# Substitutions in a minibinder against Sb8

The starting design was a 72-residue minibinder with three helices, modelled against a mostly helical face of the target, Sb8.

Target sequence: MPFPTLEQLKQQCRLDEDTTVEDDLLKTYAQAAIKRAENYLNRRLYEEAVPATDPDGLVVSDDVTLAIMLTVGYWYENREAQSIPMGFKALLEPYRYIPL

Starting design: MSPEEQAEFVKFLKENYKKFAESGNFRKFIRFMMAFDEAAAKLASSKKSKKISAAELLRILREVFSAAASAS

Predicted starting complex, target first:
């Protein structure tokens, strides 16, 4: 499953498709949201397959995709306060790597 | 929050996202989730323990999204 595309993020935020003014902002938010998800999970995220060199990695699922989109939506709606939604943690919690 | 309670919260979240996404109202979904987070924080701050049970969270979530659905 791929990470959310720019088109998906623009569509979900109801942005005008003809404008590219906020494309860099949305890309930055998406990258930050992915990094935040990796930090919370304590796992690297991959679009198609976990490489043998990183067996603790996680392939992006619908839950991870939704968590990323929710976070980007929050940041877009409230650009002054970069808060983390409660839904983000709830969606990712079952996938967290808990070292022994 | 127990694993069962967490799963119930996530299920409710995904069902409501789906409804709003199908109607093209993702921004409205985000605003309701922000209102939910605020209500949960306010309730937690009013408690001596500063903790909210999963049942209380689910009730707030249902009330926020139910009121929005009926306020059309």
């Amino acid at each position: 499953m791929p990470f959310p595309t720019l088109e998906q993020l623009k569509q979900q935020c109801r942005l005008d498709e003809d404008t590219t003014v906020e494309d860099d902002l949305l890309k930055t938010y998406a990258q930050a949201a992915i990094k935040r998800a990796e930090n919370y999970l304590n796992r690297r995220l991959y679009e198609e397959a976990v490489p043998a060199t990183d067996p603790d990695g996680l392939v992006v699922s619908d839950d991870v995709t939704l968590a990323i989109m929710l976070t980007v939506g929050y940041w877009y709606e409230n650009r002054e306060a970069q808060s983390i939604p409660m839904g983000f943690k709830a969606l990712l919690e079952p996938y967290r790597y808990i070292p022994l | 929050m127990s694993p069962e309670e967490q799963a119930e919260f996530v299920k409710f979240l995904k069902e409501n996202y789906k409804k709003f996404a199908e109607s093209g109202n993702f921004r409205k979904f985000i605003r309701f989730m922000m209102a939910f987070d605020e209500a949960a924080a306010k309730l937690a701050s009013s408690k001596k323990s500063k903790k909210i049970s999963a049942a209380e969270l689910l009730r707030i979530l249902r009330e926020v999204f139910s009121a929005a659905a009926s306020a059309s």

Binder helix 1 lay across target L66, G87, A90 and L91. Helix 2 covered target M69, L70, Y74 and M86, and the loop between these helices reached target R14. Salt bridges joined binder K14 to target D63, and binder R27 and R31 to target E77.

All structures and binding outcomes here were predicted computationally, not measured. Every substitution was made in the binder, and each candidate was built from and compared with the best design so far.

## Y17K and F26M

With Y17K and F26M, the modelled interaction got weaker. Binder Y17 had rested on target L66, and F26 on target Q12 and M69. The candidate could not be placed reliably, but trading two rings for flexible chains may have loosened that packing.

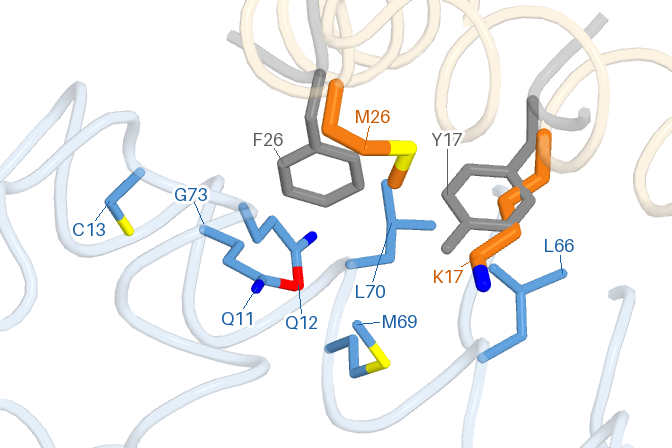
Y17K and F26M near target Q12, L66 and M69, with old side chains gray, new ones orange and target residues blue. The close-ups each come from a single predicted structure, whose polar contacts are dashed; the description keeps to bonds found in a majority of the models.

## V10E and M33W

V10E with M33W came out behind in the prediction. Binder V10 had met target A90 and L91, and M33 target L70. No dependable pose emerged; a charge and a bulky ring may each suit these nonpolar surfaces poorly.

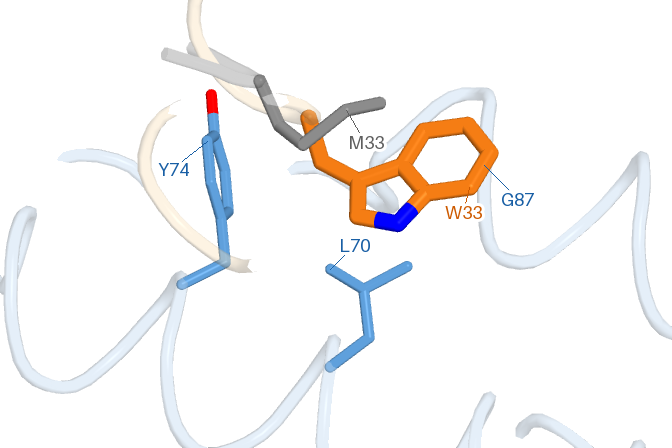
M33W beside target L70, Y74 and G87.

## M34K and A40V

M34K and A40V weakened predicted binding. In helix 2, M34 had lain against target Y74, E77 and N78, while A40 grazed target M86. Lysine could in principle pair with target E77, but the pose was too uncertain to tell.

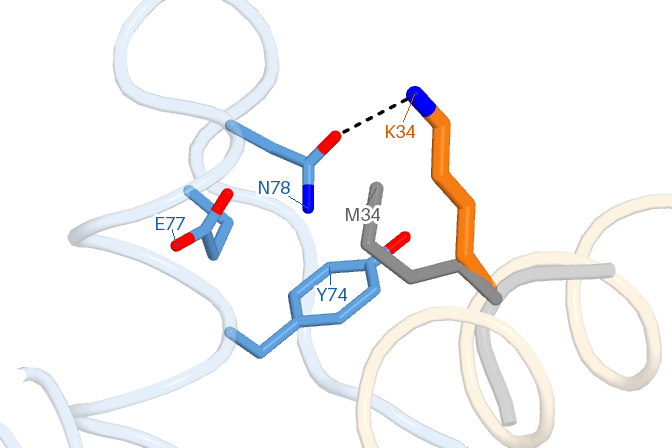
M34K beside target Y74, E77 and N78.

## Q6N and S23K

Q6N and S23K strengthened the modelled interaction, and both were carried forward. In helix 1, the shorter N6 kept glutamine's hydrogen bond to the backbone of target A90 but no longer lay against target E93. Position 23 had no stable target contact before or after, so the contacts do not explain the gain.

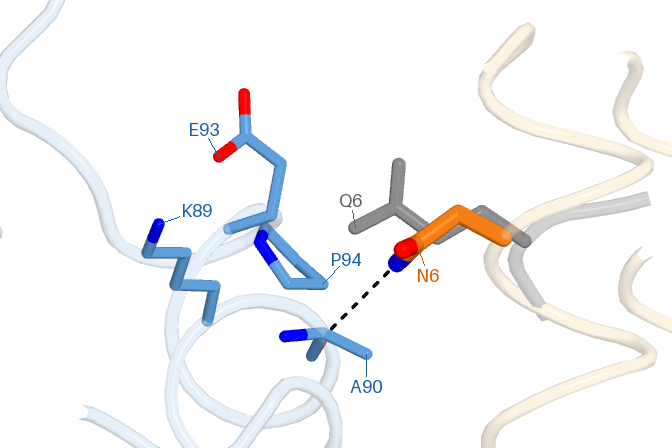
Q6N near target A90 and E93.

## G24A and M34Y

The prediction put G24A with M34Y far behind. Loop residue G24 had brushed target R14, and M34 had met target Y74, E77 and N78. The new pose was unreliable, though a stiffer loop or a rigid ring replacing pliable methionine could have spoiled the fit.

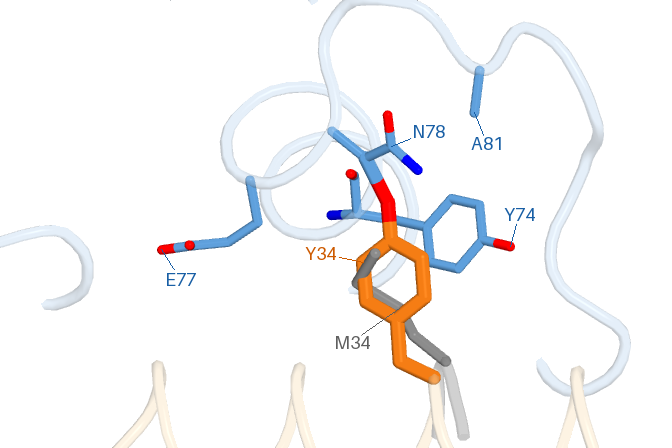
M34Y near target Y74, E77, N78 and A81.

## F9L and M34E

F9L and M34E made the modelled interaction much weaker, with no trustworthy placement. Binder F9 had covered target A90, and leucine offers less surface. Glutamate at 34 would also bring a negative charge close to target E77, possibly causing repulsion.

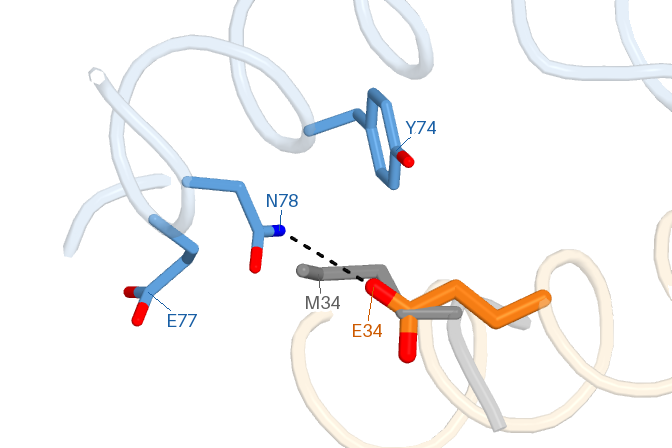
M34E with target Y74, E77 and N78.

## G24D and M34R

G24D with M34R fell far behind in the prediction. Both new charges were opposite to those of their target neighbors, R14 and E77 respectively, yet no reliable complex resulted. Glycine's flexibility or methionine's packing may have mattered more than charge pairing.

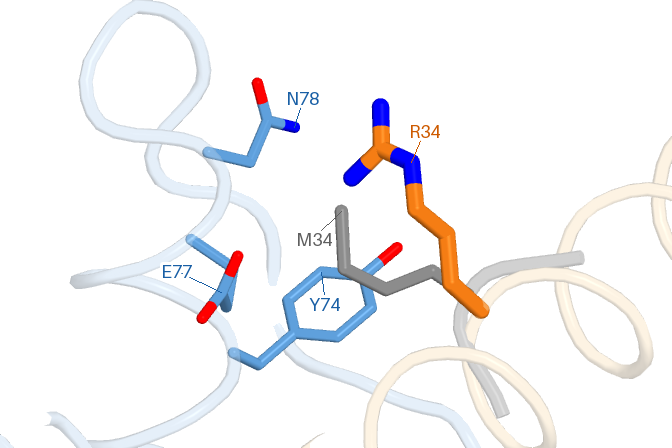
M34R alongside target Y74, E77 and N78.

## N25S and K42E

Predicted binding got weaker with N25S and K42E. Serine lost the glancing contact between binder N25 and target R14, while position 42 had no lasting contact in either form. Sb8 is acidic overall, so the charge reversal may have been unfavorable at a distance.

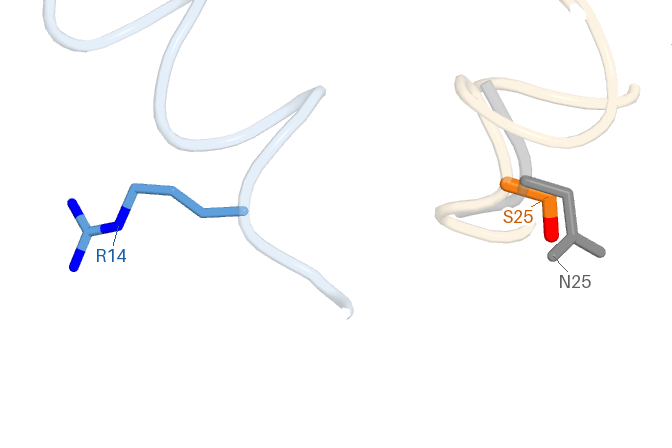
N25S near target R14.

## F26Y and A40I

The candidate carrying F26Y and A40I came out behind in the prediction. Y26 stayed against target Q12 but exchanged packing on target C13 and M69 for a hydrogen bond to the M69 backbone. I40 settled onto target M86, binder Y17 gained a hydrogen bond to target Q12, and binder L13 left target L91. The new contacts perhaps did not repay the lost nonpolar packing.

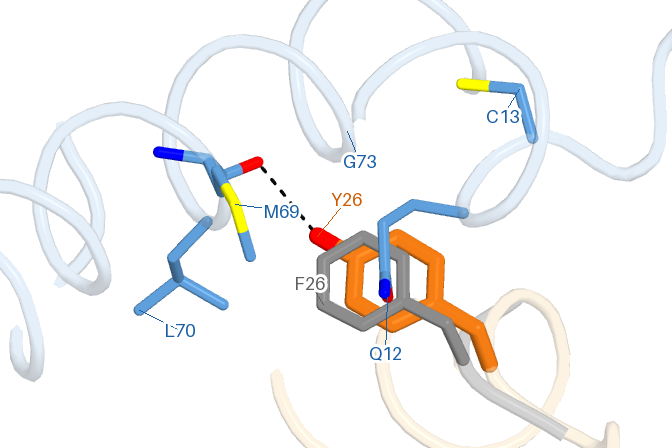
F26Y among target Q12, C13 and M69.

## A21V and L58F

A21V and L58F came out ahead in the prediction and were kept. V21 brushed target Q12, which alanine had not, while position 58 in helix 3 still lacked a stable target contact. Binder L13 gained target L66, and M34 lost target N78. The larger side chains may have adjusted the binder's own packing, though neither was tested alone.

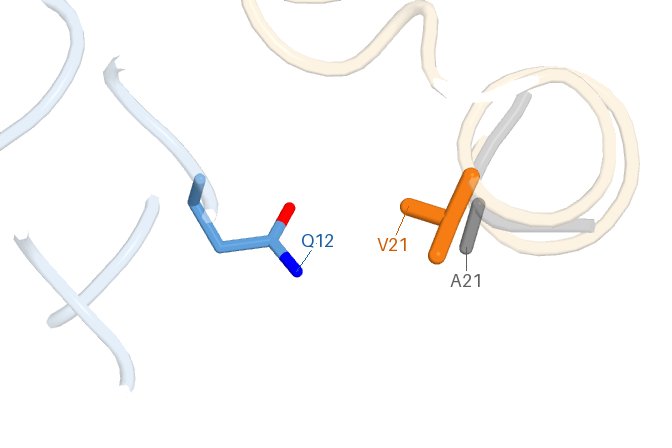
A21V near target Q12.

## N6R and M34A

With N6R and M34A, the modelled interaction became much weaker and the pose uncertain. Binder N6 had nestled against target A90 and hydrogen-bonded to its backbone, a spacing that arginine may be too long for. Alanine probably could not replace the packing of M34 against target Y74 and E77.

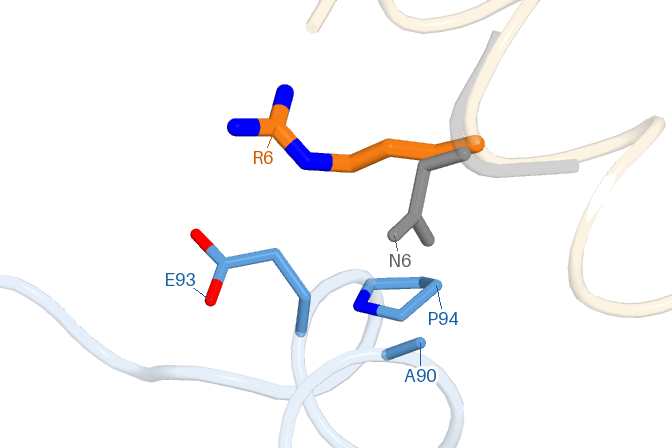
N6R laid onto the earlier design's pose, near target A90, E93 and P94.

## L13Q and M33V

L13Q and M33V sharply weakened predicted binding. Binder L13 had touched target L66, and M33 target L70 and Y74. No clear pose was found. Glutamine adds polarity to a greasy patch, and valine is shorter than methionine and less suited to helices, so either could have contributed.

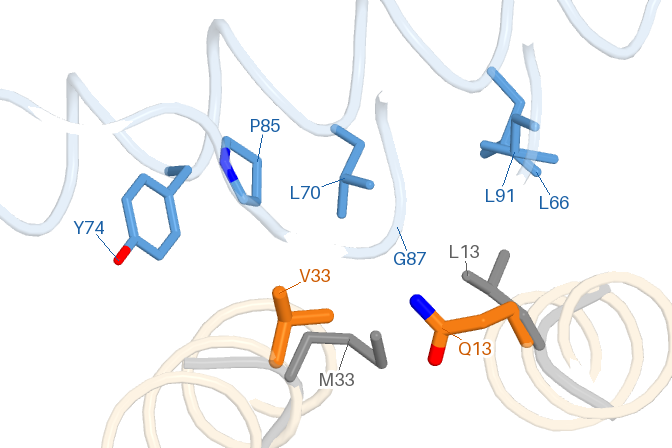
L13Q and M33V near target L66, L70, Y74 and L91.

## N6L and Y17F

N6L with Y17F landed far behind in the prediction, without a credible pose. Leucine's side chain cannot make the hydrogen bond from N6 to target A90. Phenylalanine retained the ring that had met target L66 but lacked the hydroxyl. The loss of either polar group may have mattered.

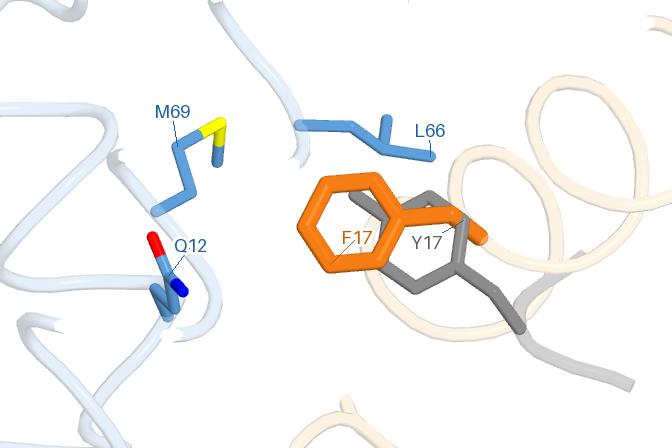
Y17F near target Q12, L66 and M69.

## N25S and A44K

The modelled interaction got stronger with N25S and A44K, and both were retained. The hydrogen bond from binder N25 to target R14 faded to a light touch, and neither residue at 44 held a target contact. Binder F9 and A40 gained packing on target M86, and F29 on target L70. Binder K14, R27 and L57 lost packing on target L91, C13 and M86, respectively.

N25S had come out behind when paired with K42E. This suggests a role for the accompanying charge, although the parent design also differed.

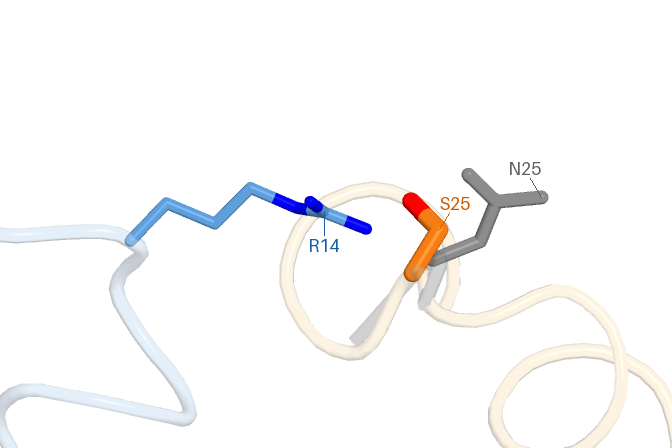
N25S beside target R14.

## F9I and G24N

F9I and G24N left predicted binding much weaker. Binder F9 had spanned target M86, G87 and A90, and the G24 backbone had hydrogen-bonded to target R14. The new placement was uncertain, but isoleucine may cover that patch poorly, and asparagine may restrict the loop.

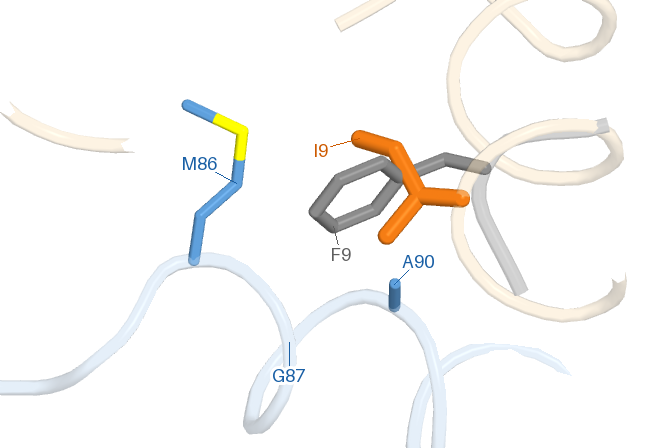
F9I near target M86, G87 and A90.

## Y17Q and K44P

The prediction placed Y17Q with K44P far behind. Q17 only skimmed target L66, where tyrosine had packed. Position 44 still had no regular target contact, but proline can distort a helix, which might explain why nearby binder A40 lost target M86.

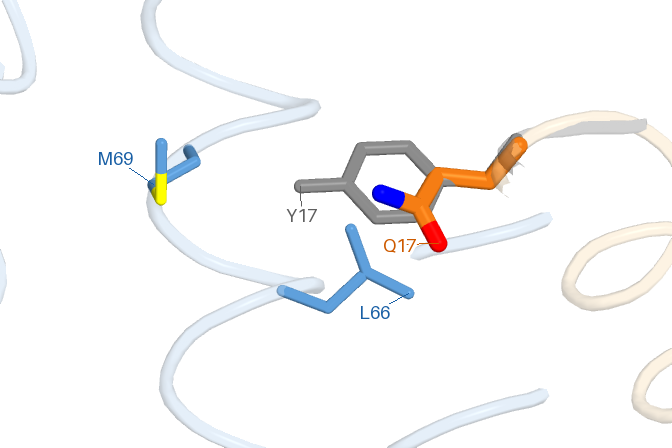
Y17Q beside target L66 and M69.

## G24E and F26S

G24E and F26S greatly weakened the modelled interaction. E24 lost the backbone hydrogen bond to target R14, although binder S25 and R27 now leaned on that residue. S26 touched target Q12 and hydrogen-bonded to its backbone but no longer reached target M69. Binder F9 also lost target M86 and G87, and L13 lost target L66, suggesting a disturbance that spread to helix 1.

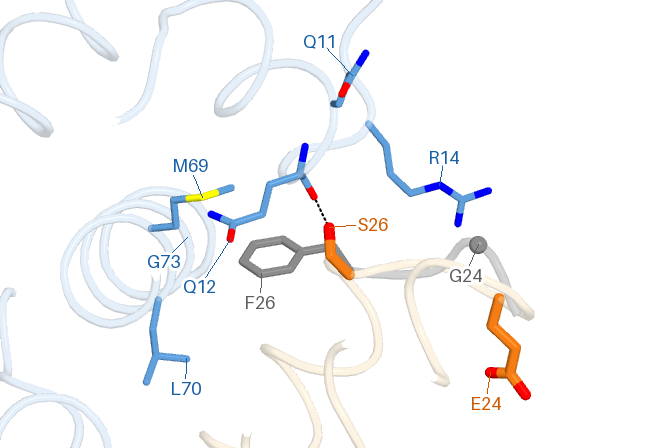
G24E and F26S near target Q12, R14 and M69.

## The final design

The best design overall carried Q6N, A21V, S23K, N25S, A44K and L58F. It came out far ahead of the start in the prediction, with a confidently modelled interface in which binder F58 now touched target M86.

Final sequence: MSPEENAEFVKFLKENYKKFVEKGSFRKFIRFMMAFDEAAAKLKSSKKSKKISAAELFRILREVFSAAASAS

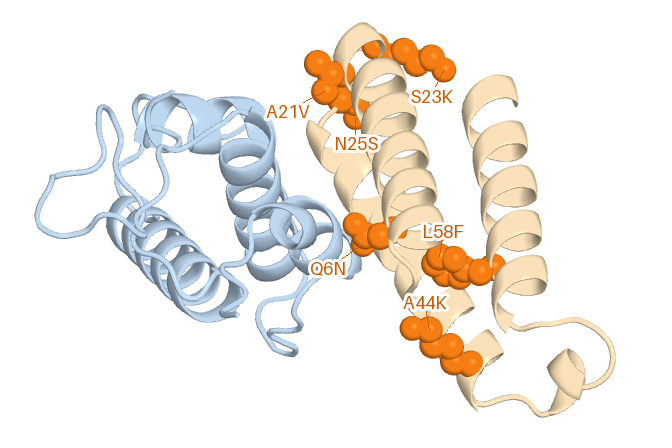
The final complex, with the target pale blue, the binder pale orange and side chains that differ from the start as orange spheres.

## What Sb8 wants from a binder

The predictions favor a broad nonpolar face. On the binder, this means aromatic F9, Y17 and F26 against target A90, L66 and M69, respectively, with V10 and L13 over target L91. Binder F29, I30 and the flexible M33 and M34 cover the patch around target L70 and Y74.

Around that face, they favor a short amide at binder position 6 for the target A90 backbone, and glycine at 24 beside target R14. Binder K14 pairs with target D63, R27 and R31 with target E77, and D37 hydrogen-bonds to target Y74, though these four were never varied.

Because substitutions came in pairs, individual preferences remain inferences. The predictions argue against replacing the binder's G24, M33, M34 or rings at 9, 17 and 26, adding polarity to its nonpolar face, or putting proline in helix 2. They favor keeping the central contacts and adjusting the margins, possibly with fuller nonpolar side chains at 21 and 58 and lysines at 23 and 44.